Target, the Knr4/Smi1-like domain-containing protein from Spirilliplanes yamanashiensis: MTLTINGMRLPDILVEAIRSGTWRAPERAEIYVEVFGEPADVPEFYDERMMRRENDGWDSVSVDDYACVPQEPGNLGVDLDRSVIIAGLGPDMPVVLDYRQSLESPRVLYLAGNHPHWVEVASDIEDLFDKLGIR

Starting minibinder: VPRADWQLFRLLRRFARELFDQRGITDEEIFAEALRELRREWGPFRYLERRGASEEEILAAADEFFARFLRRAQ

Computed backbone of the complex, before any changes:
Amino acid sequence: MTLTINGMRLPDILVEAIRSGTWRAPERAEIYVEVFGEPADVPEFYDERMMRRENDGWDSVSVDDYACVPQEPGNLGVDLDRSVIIAGLGPDMPVVLDYRQSLESPRVLYLAGNHPHWVEVASDIEDLFDKLGIR
Amino acid sequence: VPRADWQLFRLLRRFARELFDQRGITDEEIFAEALRELRREWGPFRYLERRGASEEEILAAADEFFARFLRRAQ
Repeated sequence: MTLTINGMRLPDILVEAIRSGTWRAPERAEIYVEVFGEPADVPEFYDERMMRRENDGWDSVSVDDYACVPQEPGNLGVDLDRSVIIAGLGPDMPVVLDYRQSLESPRVLYLAGNHPHWVEVASDIEDLFDKLGIR
Repeated sequence: VPRADWQLFRLLRRFARELFDQRGITDEEIFAEALRELRREWGPFRYLERRGASEEEILAAADEFFARFLRRAQ
């Protein structure tokens, strides 16, 4: 069974993890600094219902509000129409799938820092699972 | 229909900015600390949103939250 959010098909391995309950926030606190570069406040890895809610209206936000244009060094930006929020390290600390380079194998980005900029934290969802220890 | 957490957070951030401006508090470090505390104590705001609380009720809770924060920050 497929899952499509914001017009983007989620990788099958992620859909399976969501439905089996293995897509959940790791309990080891140190992993967030190791993988995302900063600690989590209230980390949440969204189930299907929450993921649809978090993505509702995402493609309509102002490009100025989310560092969407890569004007500064180190900011990969984000395409609001070709991304899906899959997790957060807290409210307004999104982890997204970025489909700009591949519809089949989106990379994983995180909105880092008080000076917000998008960084790549995994080359695809399987790489993210390996880094987070999700089986 | 409840708002996403990022939508609600952005609403409360705008509210905090206006509140701090009205009180003459322009220190960005204090504002950043207030937002950090809001993130750490997010559950009650998410609960209000999901049970259908009015925006007025949510903003009243936020006003009380930031007032407590400011008392402790002094």

All structures and binding effects here come from computation rather than measurement.

## Variant 1: D5R+W42Q

Binder Asp5 sits near the target's acidic Glu44 and Glu54, hydrogen-bonding to Glu54 through its backbone. Both Asp5 and binder Trp42 touch target Pro91. Predicted binding is far weaker, with no reliable placement. Removing like charges is not enough, perhaps because the ring against Pro91 also goes.

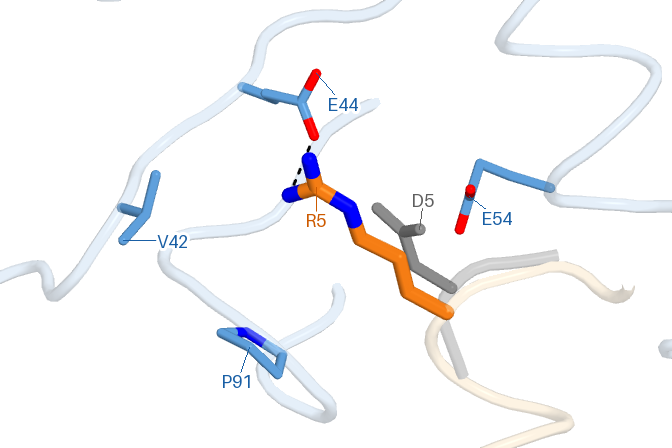
D5R with target Glu44, Glu54 and Pro91 (old side chain gray, new orange, target blue). Each close-up shows one of several predicted models, with close polar atoms joined by dashes; a bond that most other predictions lack is treated as absent in the text.

## Variant 2: A4I+R50Y

Binder loop residue Ala4 touches target Glu54, while helix 3's Arg50 meets target Met50 near the like-charged Arg53. The variant ranks far lower. Its position is uncertain, so contacts cannot explain the loss.

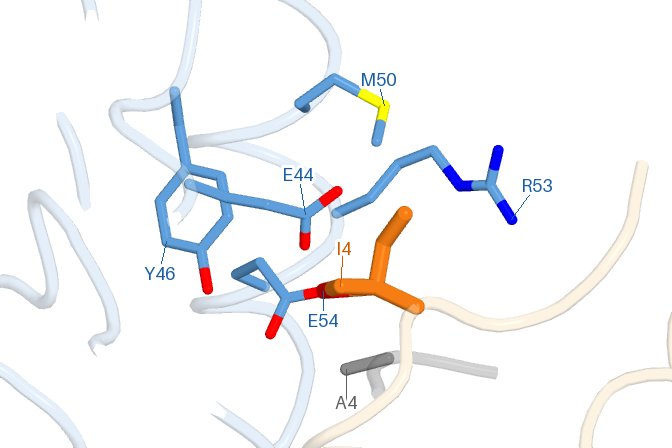
A4I with target Met50, Arg53 and Glu54.

## Variant 3: I25V+R46Q

Binder Ile25 has no lasting target contact, and Arg46 forms a salt bridge with target Glu44. Predicted binding is essentially unchanged, and neither edit is kept. Gln46 hydrogen-bonds to Glu44 while binder Arg50 takes over the salt bridge, which may compensate.

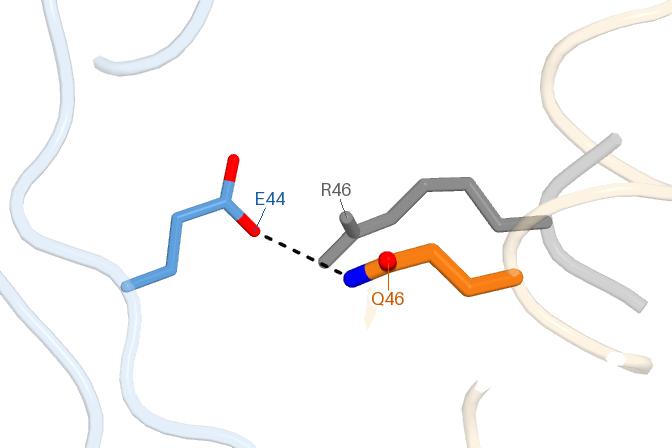
R46Q with target Glu44.

## Variant 4: F9H+R39K

Binder Phe9, in helix 1, rests against target Pro91 and Asp92. Helix 2's Arg39 touches target Asp41, Pro91 and Met93 and hydrogen-bonds to Pro91's backbone. The modelled interaction gets weaker. His9 keeps the same neighbours, but Lys39 trades Asp41 and the backbone bond for a salt bridge with Asp92. Binder Arg10 also loses target Tyr66, a possible cost.

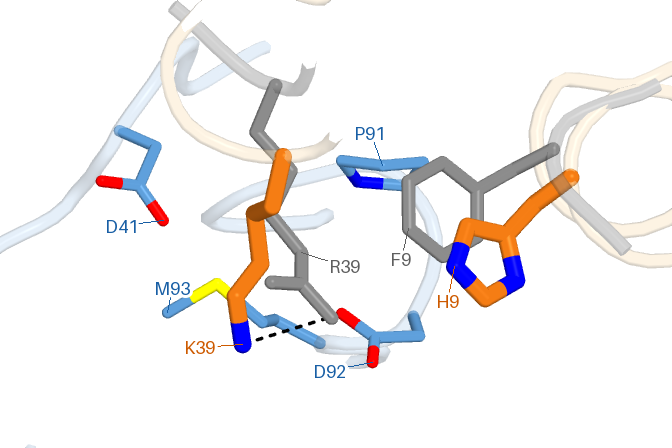
F9H+R39K with target Asp41, Pro91, Asp92 and Met93.

## Variant 5: F9M+R10K

Next to binder Phe9, Arg10 hydrogen-bonds to target Tyr66 and the Asp65 backbone and pairs with Asp92. The edits are predicted to weaken binding. Met9 still touches Pro91 and Asp92, but Lys10 holds nothing consistently, suggesting that charge alone cannot replace arginine's hydrogen bonds.

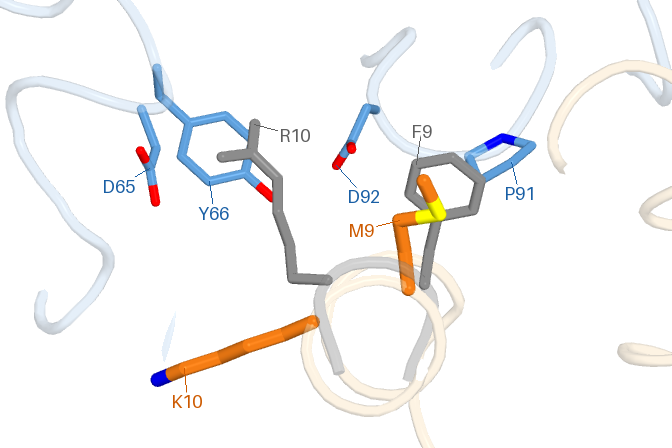
F9M+R10K with target Asp65, Tyr66, Pro91 and Asp92.

## Variant 6: D5K+W42M

Binder Asp5 and Trp42, both against target Pro91, become a basic residue and a flexible hydrophobic one. This variant ranks far lower and finds no dependable pose. It echoes variant 1, though neither separates the two positions.

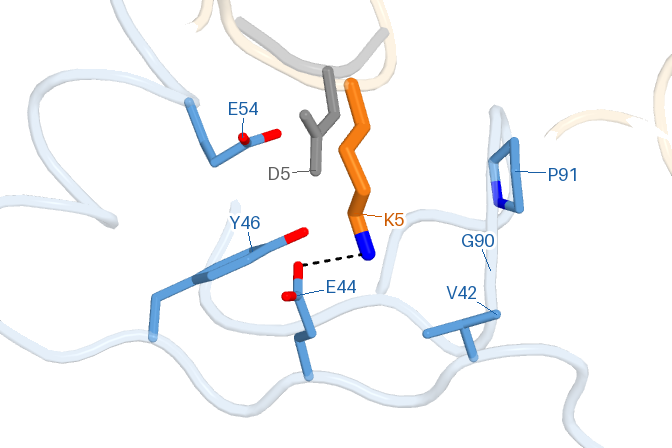
D5K with target Glu44, Glu54 and Pro91.

## Variant 7: A4T+W6R

Binder Ala4 touches target Glu54. Trp6, in helix 1, hydrogen-bonds to that residue's backbone and lies against Gly57, Trp58, Val61 and Asp92. Predicted binding is stronger, making this the current lead. Thr4 extends its contact to target Arg53. Arg6 keeps the backbone bond, adds a salt bridge with Glu54 and reaches Tyr66. A long basic side chain plausibly suits this acidic, partly aromatic patch, although either edit could supply the gain.

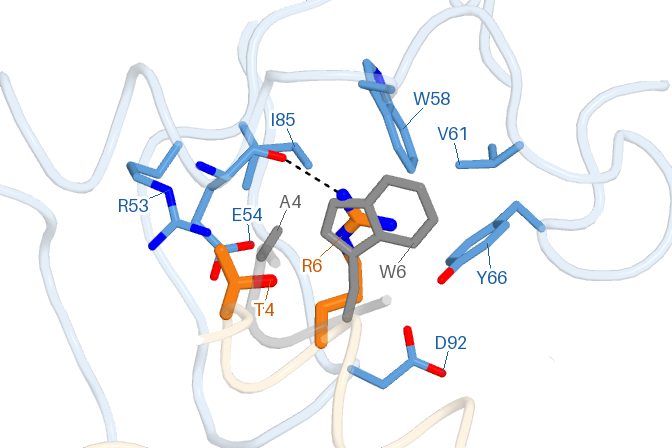
A4T+W6R with target Arg53, Glu54, Trp58, Tyr66 and Asp92.

## Variant 8: D21N+G43L

Neither binder Asp21 nor Gly43 has a steady target contact. The modelled interaction gets stronger, and both edits join the current lead. Asn21 stays off the interface, while Leu43 meets target Val42. That hydrophobic contact is the likelier cause, and replacing glycine may also steady helix 3.

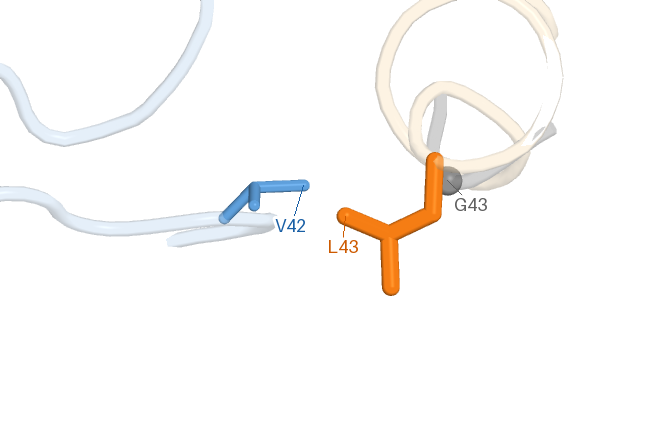
G43L with target Val42.

## Variant 9: R10F+R39F

Binder Arg10 now pairs with target Asp65 and Asp92 and hydrogen-bonds to Tyr66, while Arg39 spans Asp41, Pro91 and Met93. Predicted binding is much weaker, with no trustworthy docking. Phenylalanine side chains offer neither charge nor hydrogen bonds, probably a poor match for these acidic surroundings.

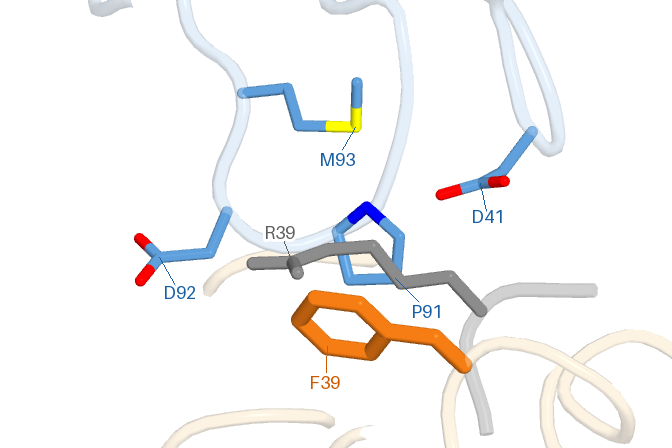
R39F with target Asp41, Pro91, Asp92 and Met93.

## Variant 10: T4N+R39I

Binder Thr4 touches target Arg53 and Glu54, and Arg39 hydrogen-bonds to the backbone of target Pro91. The variant ranks lower. Asn4 gains hydrogen bonds to the Arg53 and Asp56 backbones, but Ile39 loses its backbone bond and Met93, and binder Arg6 loses its Glu54 salt bridge. These losses may outweigh the gains.

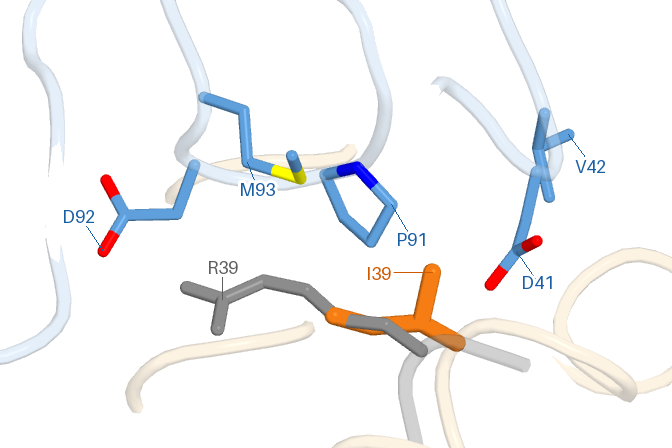
R39I with target Asp41, Pro91 and Met93.

## Variant 11: Q7E+R10N

Binder Gln7 only grazes target Asp56, whereas Arg10 engages Asp65, Tyr66 and Asp92. The edits are predicted to strengthen binding, and both enter the current lead. Glu7 forms a salt bridge with target Arg53. Asn10 retains the Tyr66 hydrogen bond, and binder Arg13 takes up Asp65. Arginine at position 10 thus seems dispensable when those partners stay engaged.

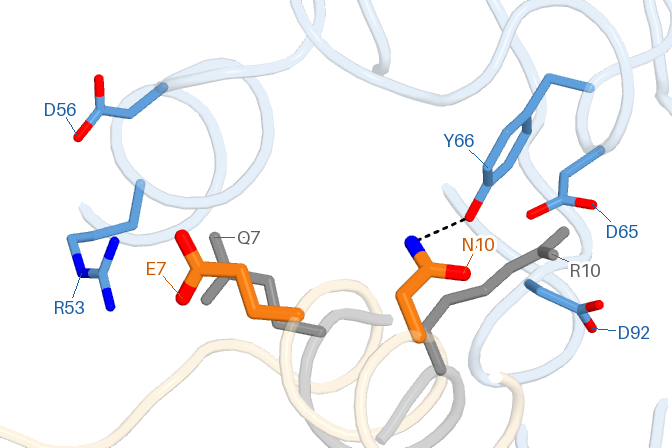
Q7E+R10N with target Arg53, Asp65, Tyr66 and Asp92.

## Variant 12: F9H+W42I

Binder Phe9 covers target Pro91 and Asp92, and Trp42 touches Pro91 and Val42. The modelled interaction gets much weaker, leaving no convincing pose. Aromatic rings stack well on proline, so shrinking both side chains may undo that fit.

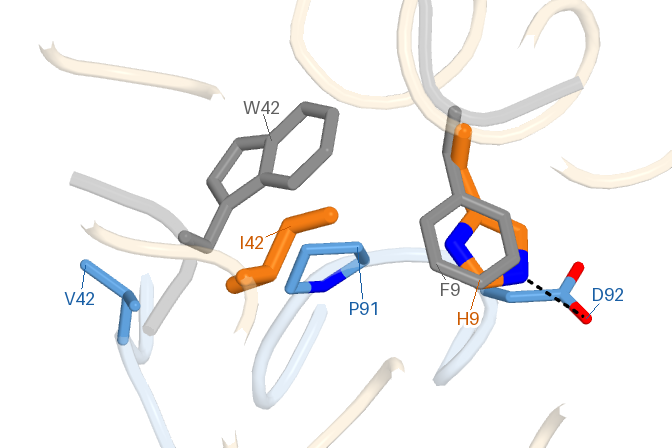
F9H+W42I with target Val42, Pro91 and Asp92.

## Variant 13: R6H+F9M

Binder Arg6 now hydrogen-bonds to the backbones of target Glu54 and Asp56 and lies along Trp58 and Tyr66, while Phe9 meets Pro91 and Asp92. The pair ranks far lower. His6 reaches only Glu54, Met9 only Pro91, and binder Asn10 loses Tyr66. Histidine may be too short to span the site.

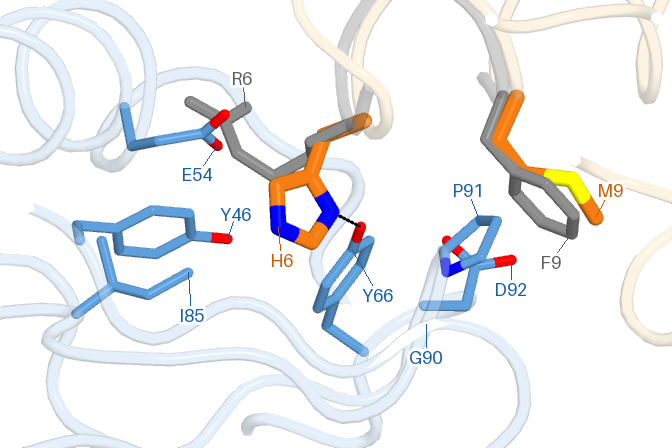
R6H+F9M with target Glu54, Tyr66, Pro91 and Asp92.

## Variant 14: R39H+L43Y

Binder Arg39 lies along target Pro91 to Met93, now with a salt bridge to Asp92, and Leu43 touches Val42. Predicted binding is far weaker. His39 hydrogen-bonds to Asp41 but gives up Asp92, while Tyr43 still meets Val42. Losing arginine's reach and charge may matter, though tyrosine's bulk could too.

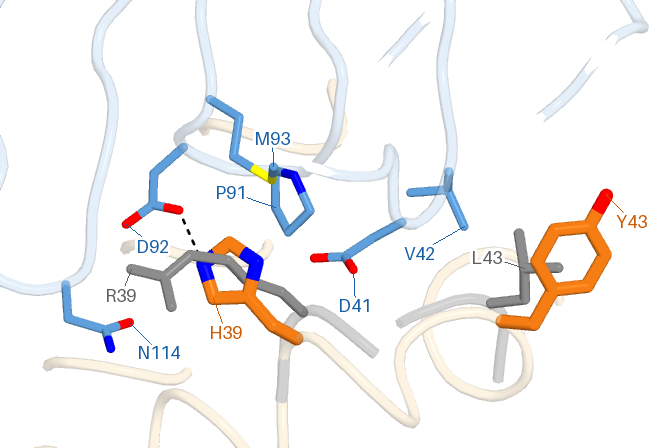
R39H+L43Y with target Asp41, Val42, Pro91, Asp92 and Met93.

## Variant 15: R6Q+R36H

Binder Arg6 holds the target's Glu54 and Asp56 backbones, and helix 2's Arg36 touches target Asn114. The edits are predicted to weaken binding sharply. His36 keeps Asn114 and adds a hydrogen bond, but Gln6 merely brushes its surroundings, and binder Arg39 loses Asp92. The loosened hold at position 6 is the likelier cause.

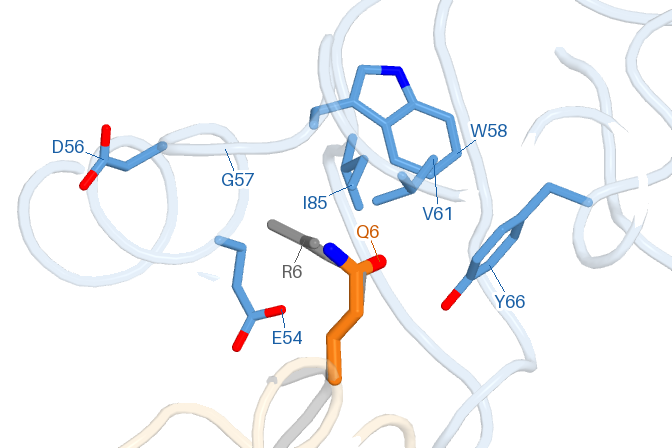
R6Q with target Glu54, Asp56, Trp58 and Tyr66.

## Variant 16: E7P+R50K

Binder Glu7 pairs with target Arg53, while Arg50 only skims Glu44. The variant ranks far lower, and its placement is unreliable. Proline cannot form that salt bridge and may distort helix 1.

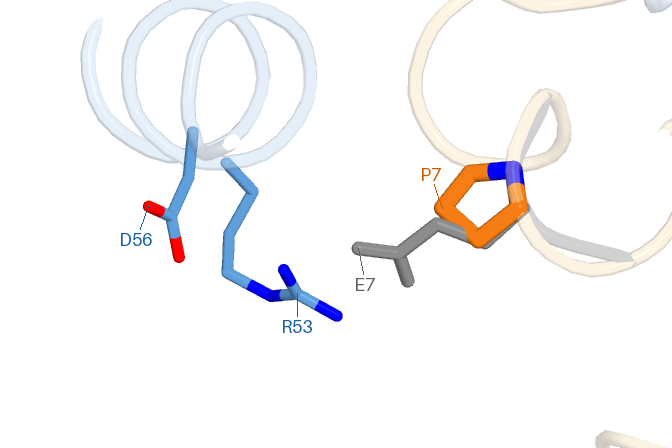
E7P, overlaid on the earlier design's pose, with target Arg53 and Asp56.

## Variant 17: R3E+T4A

Binder Arg3 makes slight contact with target Arg53, and Thr4 rests against Arg53 and Glu54. Predicted binding is much weaker, without a credible pose. Ala4 was tolerated in the starting design, so the added negative charge near target Glu54 and Asp56 may contribute, but the cause is unresolved.

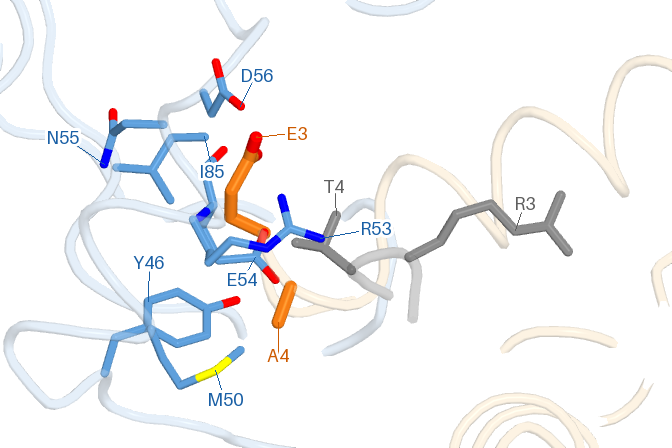
R3E+T4A, overlaid on the earlier design's pose, with target Arg53, Glu54 and Asp56.

## The resulting design

Variant 11 is the best overall, carrying A4T+W6R+Q7E+R10N+D21N+G43L. It ranks far higher than the start, with a confidently predicted interface.

Final sequence: VPRTDRELFNLLRRFARELFNQRGITDEEIFAEALRELRREWLPFRYLERRGASEEEILAAADEFFARFLRRAQ

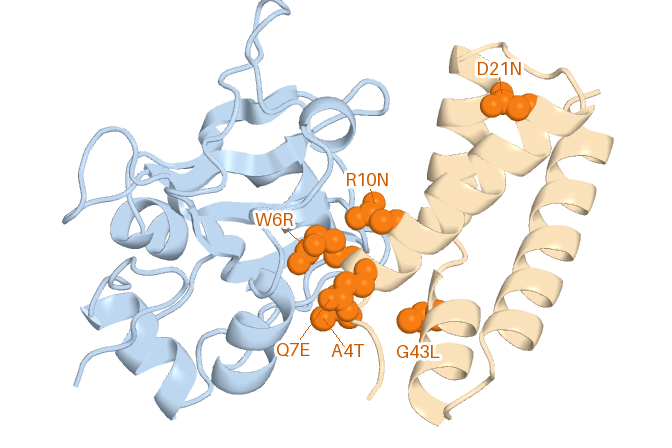
The final complex, with the target pale blue, the binder pale orange and changed side chains as orange spheres.

## What this target wants

The edits came in pairs, so individual preferences are inferences. Along the binder's opening loop and helix 1, the predictions favor threonine at 4 and glutamate at 7 against target Arg53. They favor arginine at 6 to span the Glu54 and Asp56 backbones and the Trp58 and Tyr66 rings. Position 10 suits a hydrogen-bonding partner for Tyr66, such as asparagine, with binder Arg13 covering Asp65 and Asp92.

Around target Pro91, the predictions favor keeping binder Phe9, Trp42 and Arg39, the last also pairing with Asp92. Leucine at 43 suits target Val42, and arginine or glutamine at 46 can engage Glu44.

They disfavor shorter side chains at 6, proline at 7, lysine or phenylalanine at 10, and replacing binder Phe9, Arg39 or Trp42. Positive charge at 5 also fares poorly despite its acidic neighbours, though it is only tried alongside the loss of Trp42.